The target is the RecQ-mediated genome instability protein 1 C-terminal OB-fold domain-containing protein of the sponge Amphimedon queenslandica, possibly represented here by a single domain.

Target sequence: MLISINELKSLLRTHKAPPTVYVKATILRLNGSLSPDRGVWYLQVTIADGTGEMPAVLGNAPLEILIGINARGFYSVPRTQGEEGLRKCKEILSRLHCVMELTITNEPTITRLLDV

The site spans a strand carrying L28, R29 and L30, loops around L34 and D49, and a helical surface that includes F74, L86, R87, K90 and S94. The binder is a nanobody (VHH) of 119 residues.

Starting sequence: QVQLVESGGGLVQAGGSLRLSCAASGSISSFIDTGWYRQAPGKQRELVATIDSDGITNYADSVKGRFTISRDNAKNTVYLQMNSLKPEDTAVYYCRHWGLKRNSLSMYWGQGTQVTVSS

Backbone model:
Amino acid sequence: MLISINELKSLLRTHKAPPTVYVKATILRLNGSLSPDRGVWYLQVTIADGTGEMPAVLGNAPLEILIGINARGFYSVPRTQGEEGLRKCKEILSRLHCVMELTITNEPTITRLLDV
Amino acid sequence: QVQLVESGGGLVQAGGSLRLSCAASGSISSFIDTGWYRQAPGKQRELVATIDSDGITNYADSVKGRFTISRDNAKNTVYLQMNSLKPEDTAVYYCRHWGLKRNSLSMYWGQGTQVTVSS
Repeated sequence: MLISINELKSLLRTHKAPPTVYVKATILRLNGSLSPDRGVWYLQVTIADGTGEMPAVLGNAPLEILIGINARGFYSVPRTQGEEGLRKCKEILSRLHCVMELTITNEPTITRLLDV
Repeated sequence: QVQLVESGGGLVQAGGSLRLSCAASGSISSFIDTGWYRQAPGKQRELVATIDSDGITNYADSVKGRFTISRDNAKNTVYLQMNSLKPEDTAVYYCRHWGLKRNSLSMYWGQGTQVTVSS
């Protein structure tokens, strides 16, 4: 189900959101830092579209794809490769505007980034 | 924690100029990308200009040739020179900084500075 952020916020307030929804959005800000030190990629973000903004978690699976390195193996690759992976992730996040698969749990989690 | 402080906004007549500054406060050891964004009432925040750590710049089409982004690496300050201002440039202008330190990627926004261009 592809919906606007404003519609999703309404469904969340009324506890009517389905387990999975889709929004087309950008990453407006990071509400934390992206680091391999936890052994899993996890990034709190604010997503936005023309109707509103909301917090979400950018999950491990899409981040592994963007960075090209899993968090547990990050320090096992050459330092320059690790840094380049993070810089490539930054470039994508800076201009990202795509359909995002959100899994609705305790906190909405972006589980996939889809071509748009 | 890194804080970004914008300055240089204000009221200006169409055709005039302003220079915005974005100074980073606190500890910044990996200033890799900074940009200016703007948000007019009732609109989404939009990209205006960016500059990376290599000095490579990018501009929105609506400001090319009129705006210039520059960077003073010693002061961790980024500037936006805005010339030939138009009423449609009226917005709150925000500075955004990407930092990469100890393999930790972070993004920071400033509080914004108002630019008002009267016709």

Numbering is sequential along each chain and follows no antibody scheme. At the start, the binder's CDR3 makes most of the contacts, CDR1 meets target R87 and K90, and the framework lies against target L28, D49 and G50. All structures and effects on binding are computed predictions, not measurements. Each round mutates the binder and compares the variant with the parent sequence, the best design up to that point.

Round 1 combines L100->I and L105->P in CDR3. Binder L100 rests on target L86, while L105 contacts target L34 and K90 and shares a backbone hydrogen bond with L34. If the binder takes on both mutations, its engagement with the target is predicted to be severely impaired. The variant cannot be placed reliably. Proline lacks an amide hydrogen and restricts the backbone, so it may disrupt the pairing with L34, although L100->I could also contribute.

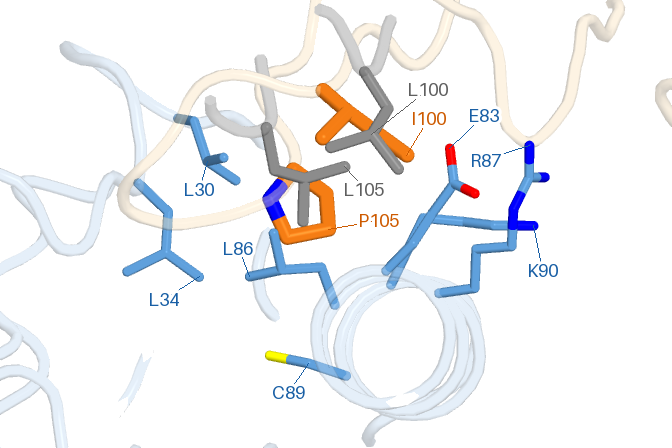
L105->P and L100->I overlaid on the parent's pose, with old side chains gray, new ones orange and target residues, including L34, L86 and K90, blue. Only one of the repeated predictions is pictured each time, with dashes for its possible hydrogen bonds; the text counts only contacts that most of the models share.

Round 2 pairs R96->G with L105->Y. Binder R96, in CDR3, only grazes target S94, and L105 lies against target L34 and K90. The predicted call is much worse, and no dependable binding geometry emerges. Tyrosine may be too large for the leucine's place, or glycine may loosen the base of CDR3.

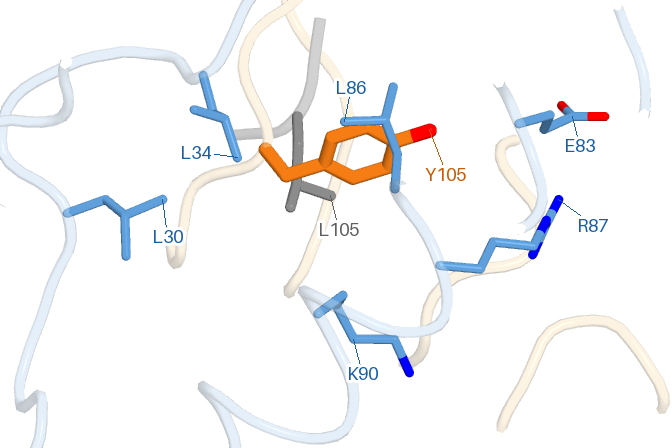
L105->Y overlaid on the parent's pose, near target L30, L34 and K90.

Round 3 makes I32->V, at a CDR1 contact with target R87, and S104->G, where CDR3 brushes target S33, L34 and S35. As modeled, the pair appears to impair binding greatly. The complex is too uncertain to assign contacts. A shorter side chain at 32 and a more flexible CDR3 are both plausible costs.

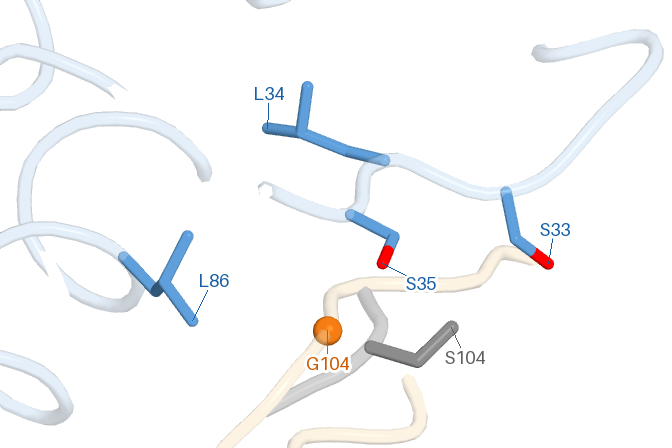
S104->G beside target S33, L34 and S35.

Round 4 introduces N103->V and L105->V. Binder N103 touches target P36 and F74, and L105 pairs with target L34. This variant is expected to lose much of its affinity. It finds no convincing position on the target, perhaps because valines, which branch next to the backbone, reach less far and alter the loop's shape.

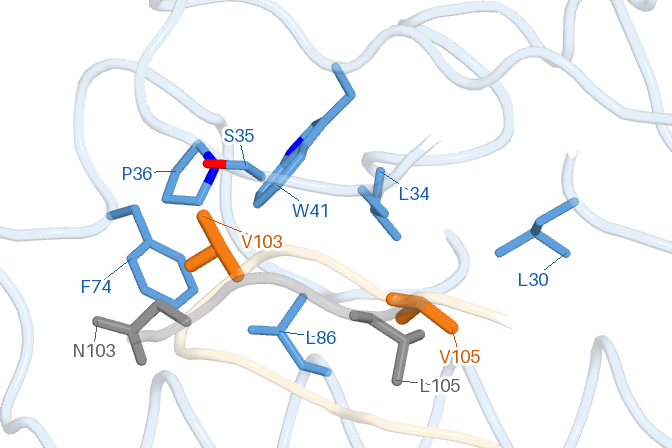
N103->V and L105->V overlaid on the parent's pose, near target L34, P36 and F74.

Round 5 tests D33->E and N103->L. Binder D33, in CDR1, forms a salt bridge with target K90 but sits near the like charge of E91; N103 contacts target P36 and F74. With these mutations, predicted affinity rises sharply, and both enter the parent sequence. E33 keeps the salt bridge and, in this model, avoids E91. L103 leaves P36 and settles against target F74, Y75, R79, G82 and E83, while binder S106 loses a hydrogen bond to target S33. Leucine probably suits the aromatic rings and aliphatic side-chain stems of this helical patch better than a polar amide does, though this round does not separate the two mutations.

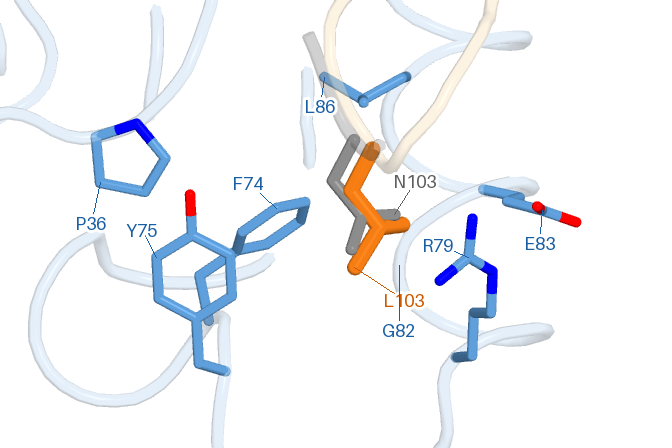
N103->L among target P36, F74, Y75, R79, G82 and E83.

Round 6 brings I28->T, at a CDR1 position with no persistent target contact, and L103->G, at that helical patch. Where both are made, computed affinity slips. G103 only skims the target, including F74 and Y75, which suggests that the leucine side chain provides useful packing.

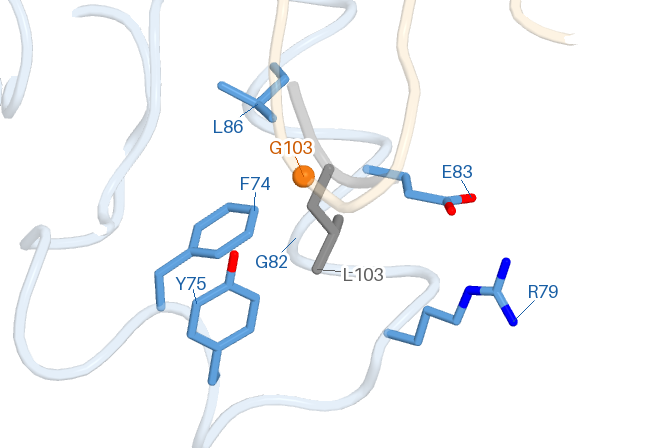
L103->G facing target F74, Y75, R79 and E83.

Round 7 combines T34->S and S104->R. Binder T34, in CDR1, has no stable contact, and S104 lightly touches target S33, L34, S35 and L86. If the binder adopts the pair, its engagement is predicted to be enhanced, and both are carried forward. R104 lies along target S33 and S35 and hydrogen-bonds to S35, and framework R45 regains contact with target L28. Binder S34 remains out of contact. Arginine's reach and hydrogen-bond donors plausibly suit this polar loop, although an indirect effect of T34->S is possible.

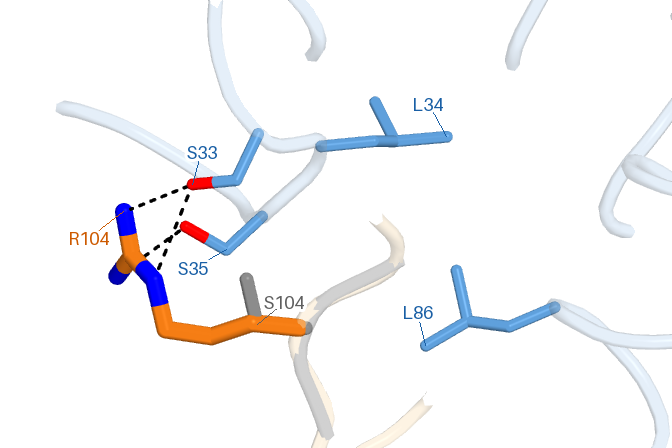
S104->R alongside target S33, L34 and S35.

Round 8 makes I32->L and G55->D. Binder I32 now contacts target R87 and K90, whereas G55, in CDR2, has no lasting contact. The computed call is no appreciable difference, so the parent sequence stays. L32 touches the same residues, and binder L100 loses a contact with target R87. Either isomer seems able to cover the aliphatic stems of these basic side chains.

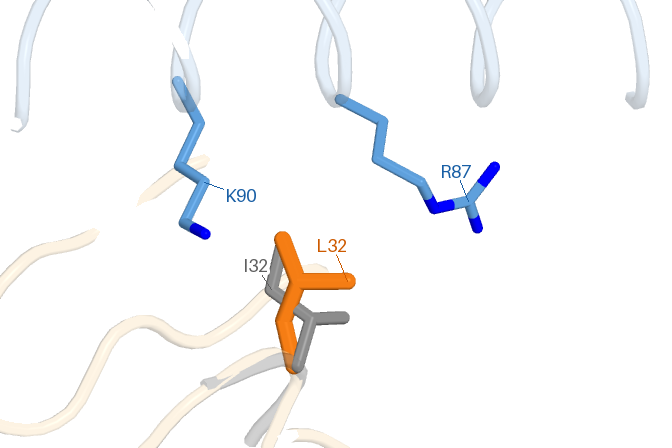
I32->L against target R87 and K90.

Round 9 pairs L103->I, at the target's F74 and Y75 patch, with L105->D, next to target L34 and K90. The modeled pair appears to weaken binding drastically, leaving no trustworthy arrangement. Aspartate would put a charge against nonpolar L34, a likely penalty despite the nearby lysine. The isoleucine's share is unknown.

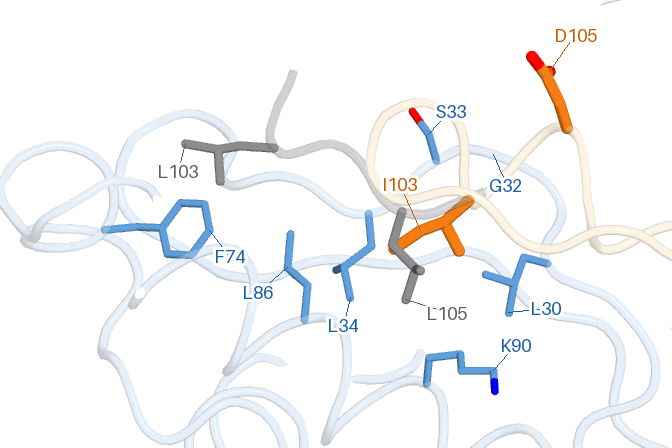
L103->I and L105->D overlaid on the parent's pose, near target L34, F74 and K90.

Round 10 introduces S30->G in CDR1 and G99->Q in CDR3, neither at a position in steady contact with the target. The variant is predicted to gain affinity and becomes the parent sequence. The new residues also make no steady contact, so the contacts do not explain the gain. An effect on loop conformation is one possibility.

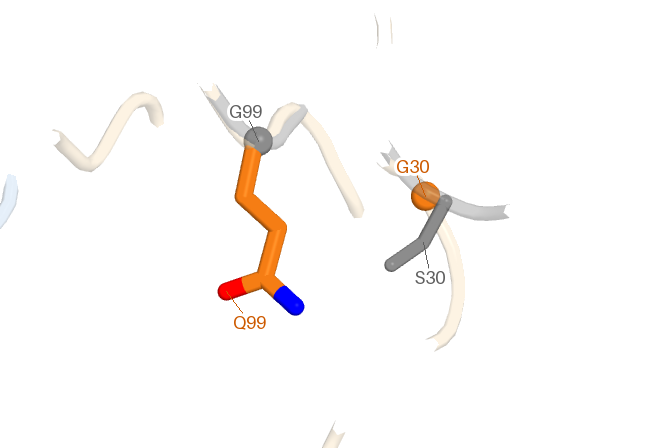
S30->G and G99->Q, with no target residue close enough to be drawn.

Round 11 tests L100->F and the reversion L103->N. Binder L100 now lies on target E83, L86 and R87, and L103 covers the helical patch. With this pair, modeled affinity falls steeply. F100 keeps the same partners, but N103 retains only target F74, and a new salt bridge from binder R104 to target D37 does not compensate. Lost packing at 103 is the likelier cause, consistent with rounds 5 and 6.

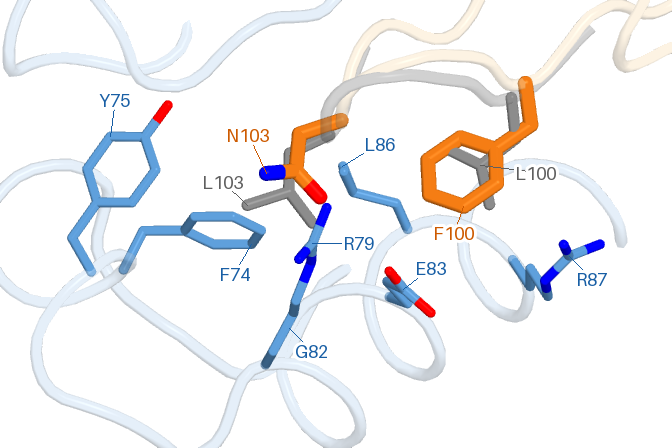
L103->N and L100->F near target F74, Y75, E83, L86 and R87.

Round 12 makes L103->P and L105->E, replacing the leucines that meet target F74 and L34, respectively. Where these are made, expected affinity drops far, and the binder has no well-defined placement. Proline may distort CDR3, and glutamate, like aspartate, is probably costly to bury.

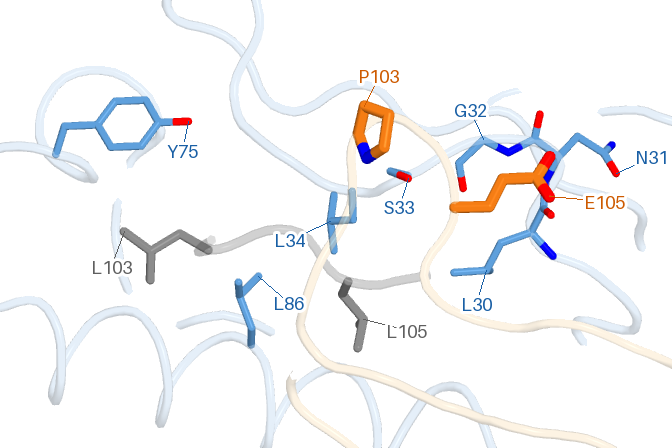
L103->P and L105->E overlaid on the parent's pose, near target L30, L34 and Y75.

Round 13 combines R96->I and R104->D. Binder R96 now rests against target S94, and R104 hydrogen-bonds to target S35. If the binder takes on both, its modeled engagement is strongly impaired. I96 loses S94, D104 keeps only glancing contacts, and framework W109 loses its hydrogen bond to the backbone of target L28. Both replacements may simply be too short to reach the arginines' partners.

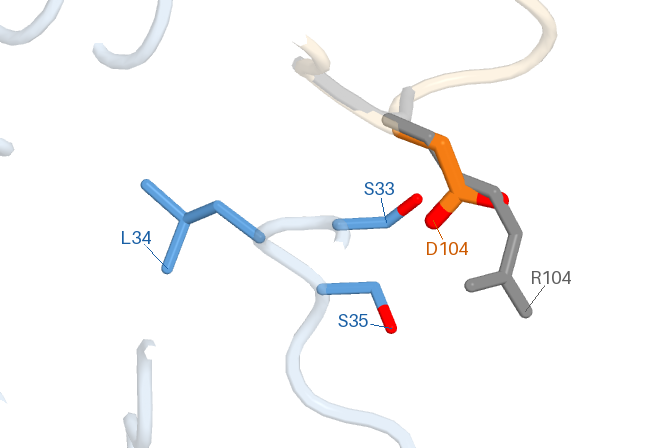
R104->D beside target S33, L34 and S35.

Round 14 pairs R104->W, at the contact with target S35, with M107->V, where CDR3 lies across target R29 and L30. The predicted call is far worse, with no reliable complex to inspect. A bulky indole may fit the polar loop poorly, and valine lacks methionine's flexible reach; either could be responsible.

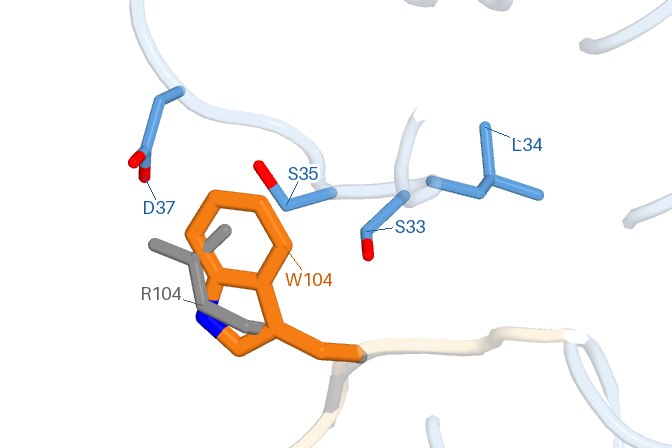
R104->W near target S33, S35 and D37.

Round 15 introduces L100->R, against target E83, L86 and R87, and L105->W, against target L34 and K90. What is modeled here appears to damage binding heavily, and the binder's position is unresolved. Tryptophan may overfill the space at 105, while arginine would bring positive charge close to target R87.

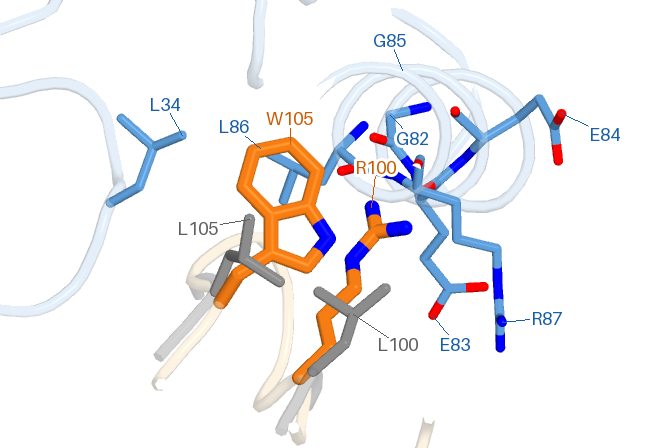
L105->W and L100->R overlaid on the parent's pose, near target L34, E83, L86 and R87.

Round 16 tests L100->G and L103->F, changing two leucines that cover the target's helical surface from F74 to R87. The variant is predicted to lose a great deal of affinity. G100 trades side-chain packing for a backbone hydrogen bond to target K90. F103 shifts to target L34, P36, W41, F74 and L86, pairing its backbone with L34. Binder W98 gains target L93, but R104 loses target S35 and R102 approaches the like charge of target R79. The loop seems to rearrange, giving up more than it gains.

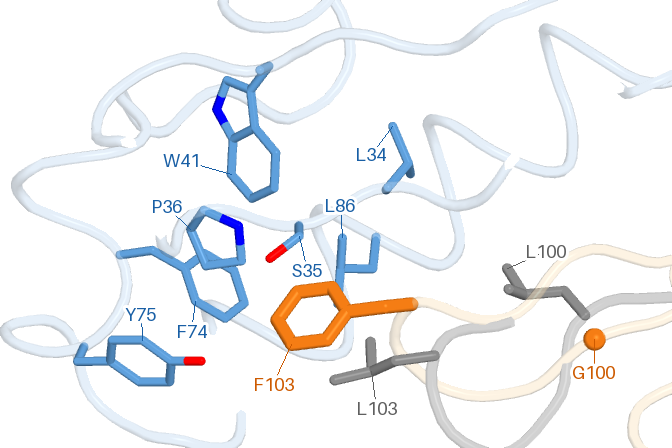
L103->F and L100->G, with the parent overlaid on the new pose, near target L34, P36, W41 and F74.

Round 17 makes R102->E, where CDR3 just reaches target R79, and L105->F, at the backbone pairing with target L34. With both, computed affinity falls greatly. E102 still hardly meets R79, despite the opposite charge. F105 contacts target L30, L34, L86, C89 and L93 but loses the backbone hydrogen bond. Binder W98 gains target L93 and R104 bridges to target D37, while L103 loses target G82. The larger ring may displace the backbone, at a cost that extra nonpolar contact does not repay.

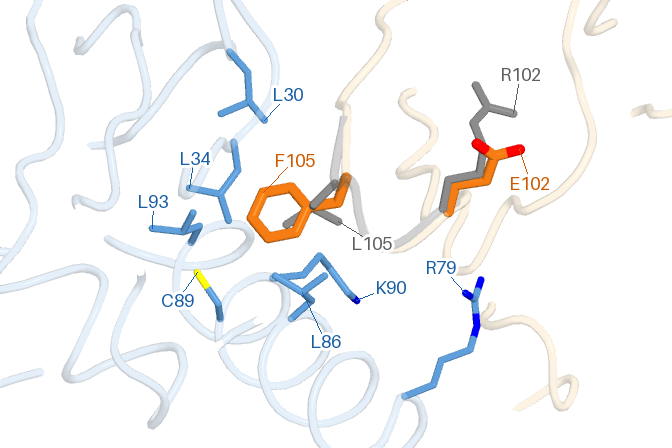
L105->F and R102->E among target L30, L34, R79, C89 and L93.

Round 18 combines I32->M, on target R87 and K90, with R96->L, on target S94. Where these are made, predicted affinity declines. M32 keeps both partners, but L96 loses S94. Binder W109 gains target L30 yet again loses its hydrogen bond to target L28, and binder Q44 and L100 lose target G50 and R87, respectively. The parallel with round 13 suggests that R96 helps position W109.

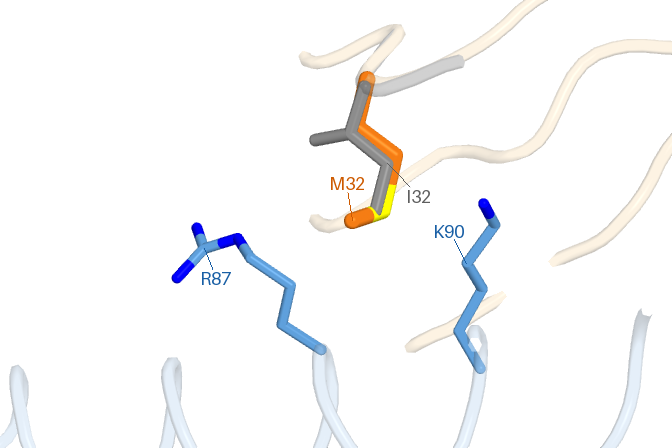
I32->M against target R87 and K90.

Round 19 introduces L100->I, on target E83, L86 and R87, and L105->I, on target L34 and K90. If the binder takes on both isomers, its engagement is expected to be greatly impaired. I105 keeps the leucine's partners and backbone bond. I100 loses E83, binder R104 packs less against target S35, and W98 gains target L93. These modest shifts do not explain so large a loss, although branching next to the backbone may strain the loop.

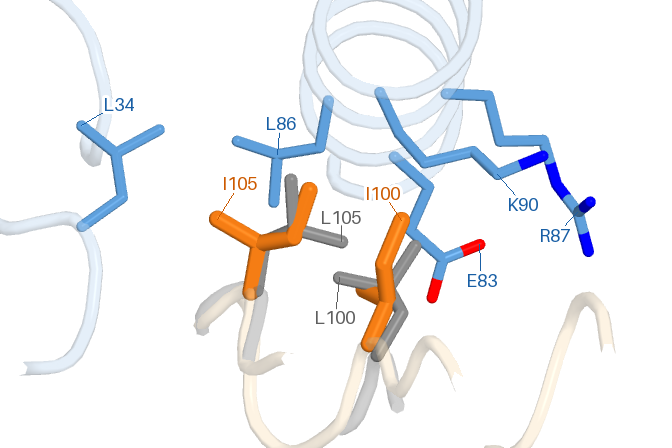
L105->I and L100->I near target L34, E83, L86, R87 and K90.

The best design overall comes from round 10. It carries S30->G, D33->E, T34->S, G99->Q, N103->L and S104->R, has a confidently modeled interface, and is predicted to bind far better than the starting nanobody.

Final sequence: QVQLVESGGGLVQAGGSLRLSCAASGSISGFIESGWYRQAPGKQRELVATIDSDGITNYADSVKGRFTISRDNAKNTVYLQMNSLKPEDTAVYYCRHWQLKRLRLSMYWGQGTQVTVSS

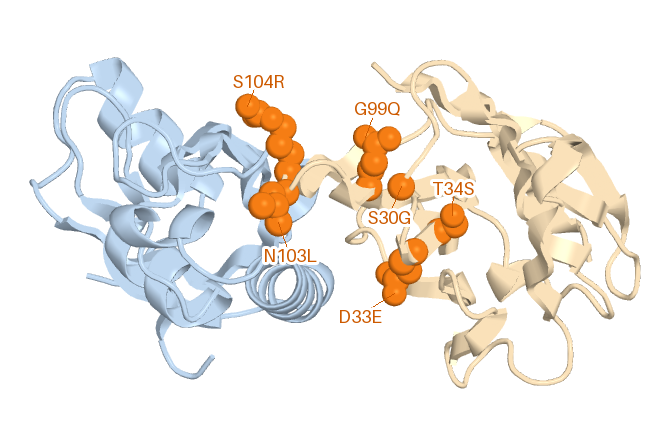
The whole final complex, with the target pale blue, the binder pale orange and side chains that differ from the start as orange spheres.

The predictions favor a CDR3 that presents three leucines: L100 on target E83, L86 and R87, L103 on the patch around target F74 and Y75, and L105 on target L34 and K90, with its backbone bonded to L34. They also favor long, basic side chains at binder 104, for target S35, and at 96, beside target S94. In CDR1, the favored design has isoleucine at 32, where leucine also seems tolerated, and glutamate at 33 to pair with target K90, even though target E91 is again nearby. Binder G30, S34 and Q99 accompany predicted gains without direct contacts. Binder W98, S106 and M107 and framework Q44, R45 and W109 complete the interface, although their individual contributions are untested.

The predictions disfavor shrinking, enlarging, charging or beta-branching the three leucines, introducing proline at 103 or 105, and replacing R96 or R104. Because mutations come in pairs, these preferences are inferences. The most consistent concerns binder L105, where every replacement tried accompanies a large predicted loss of binding.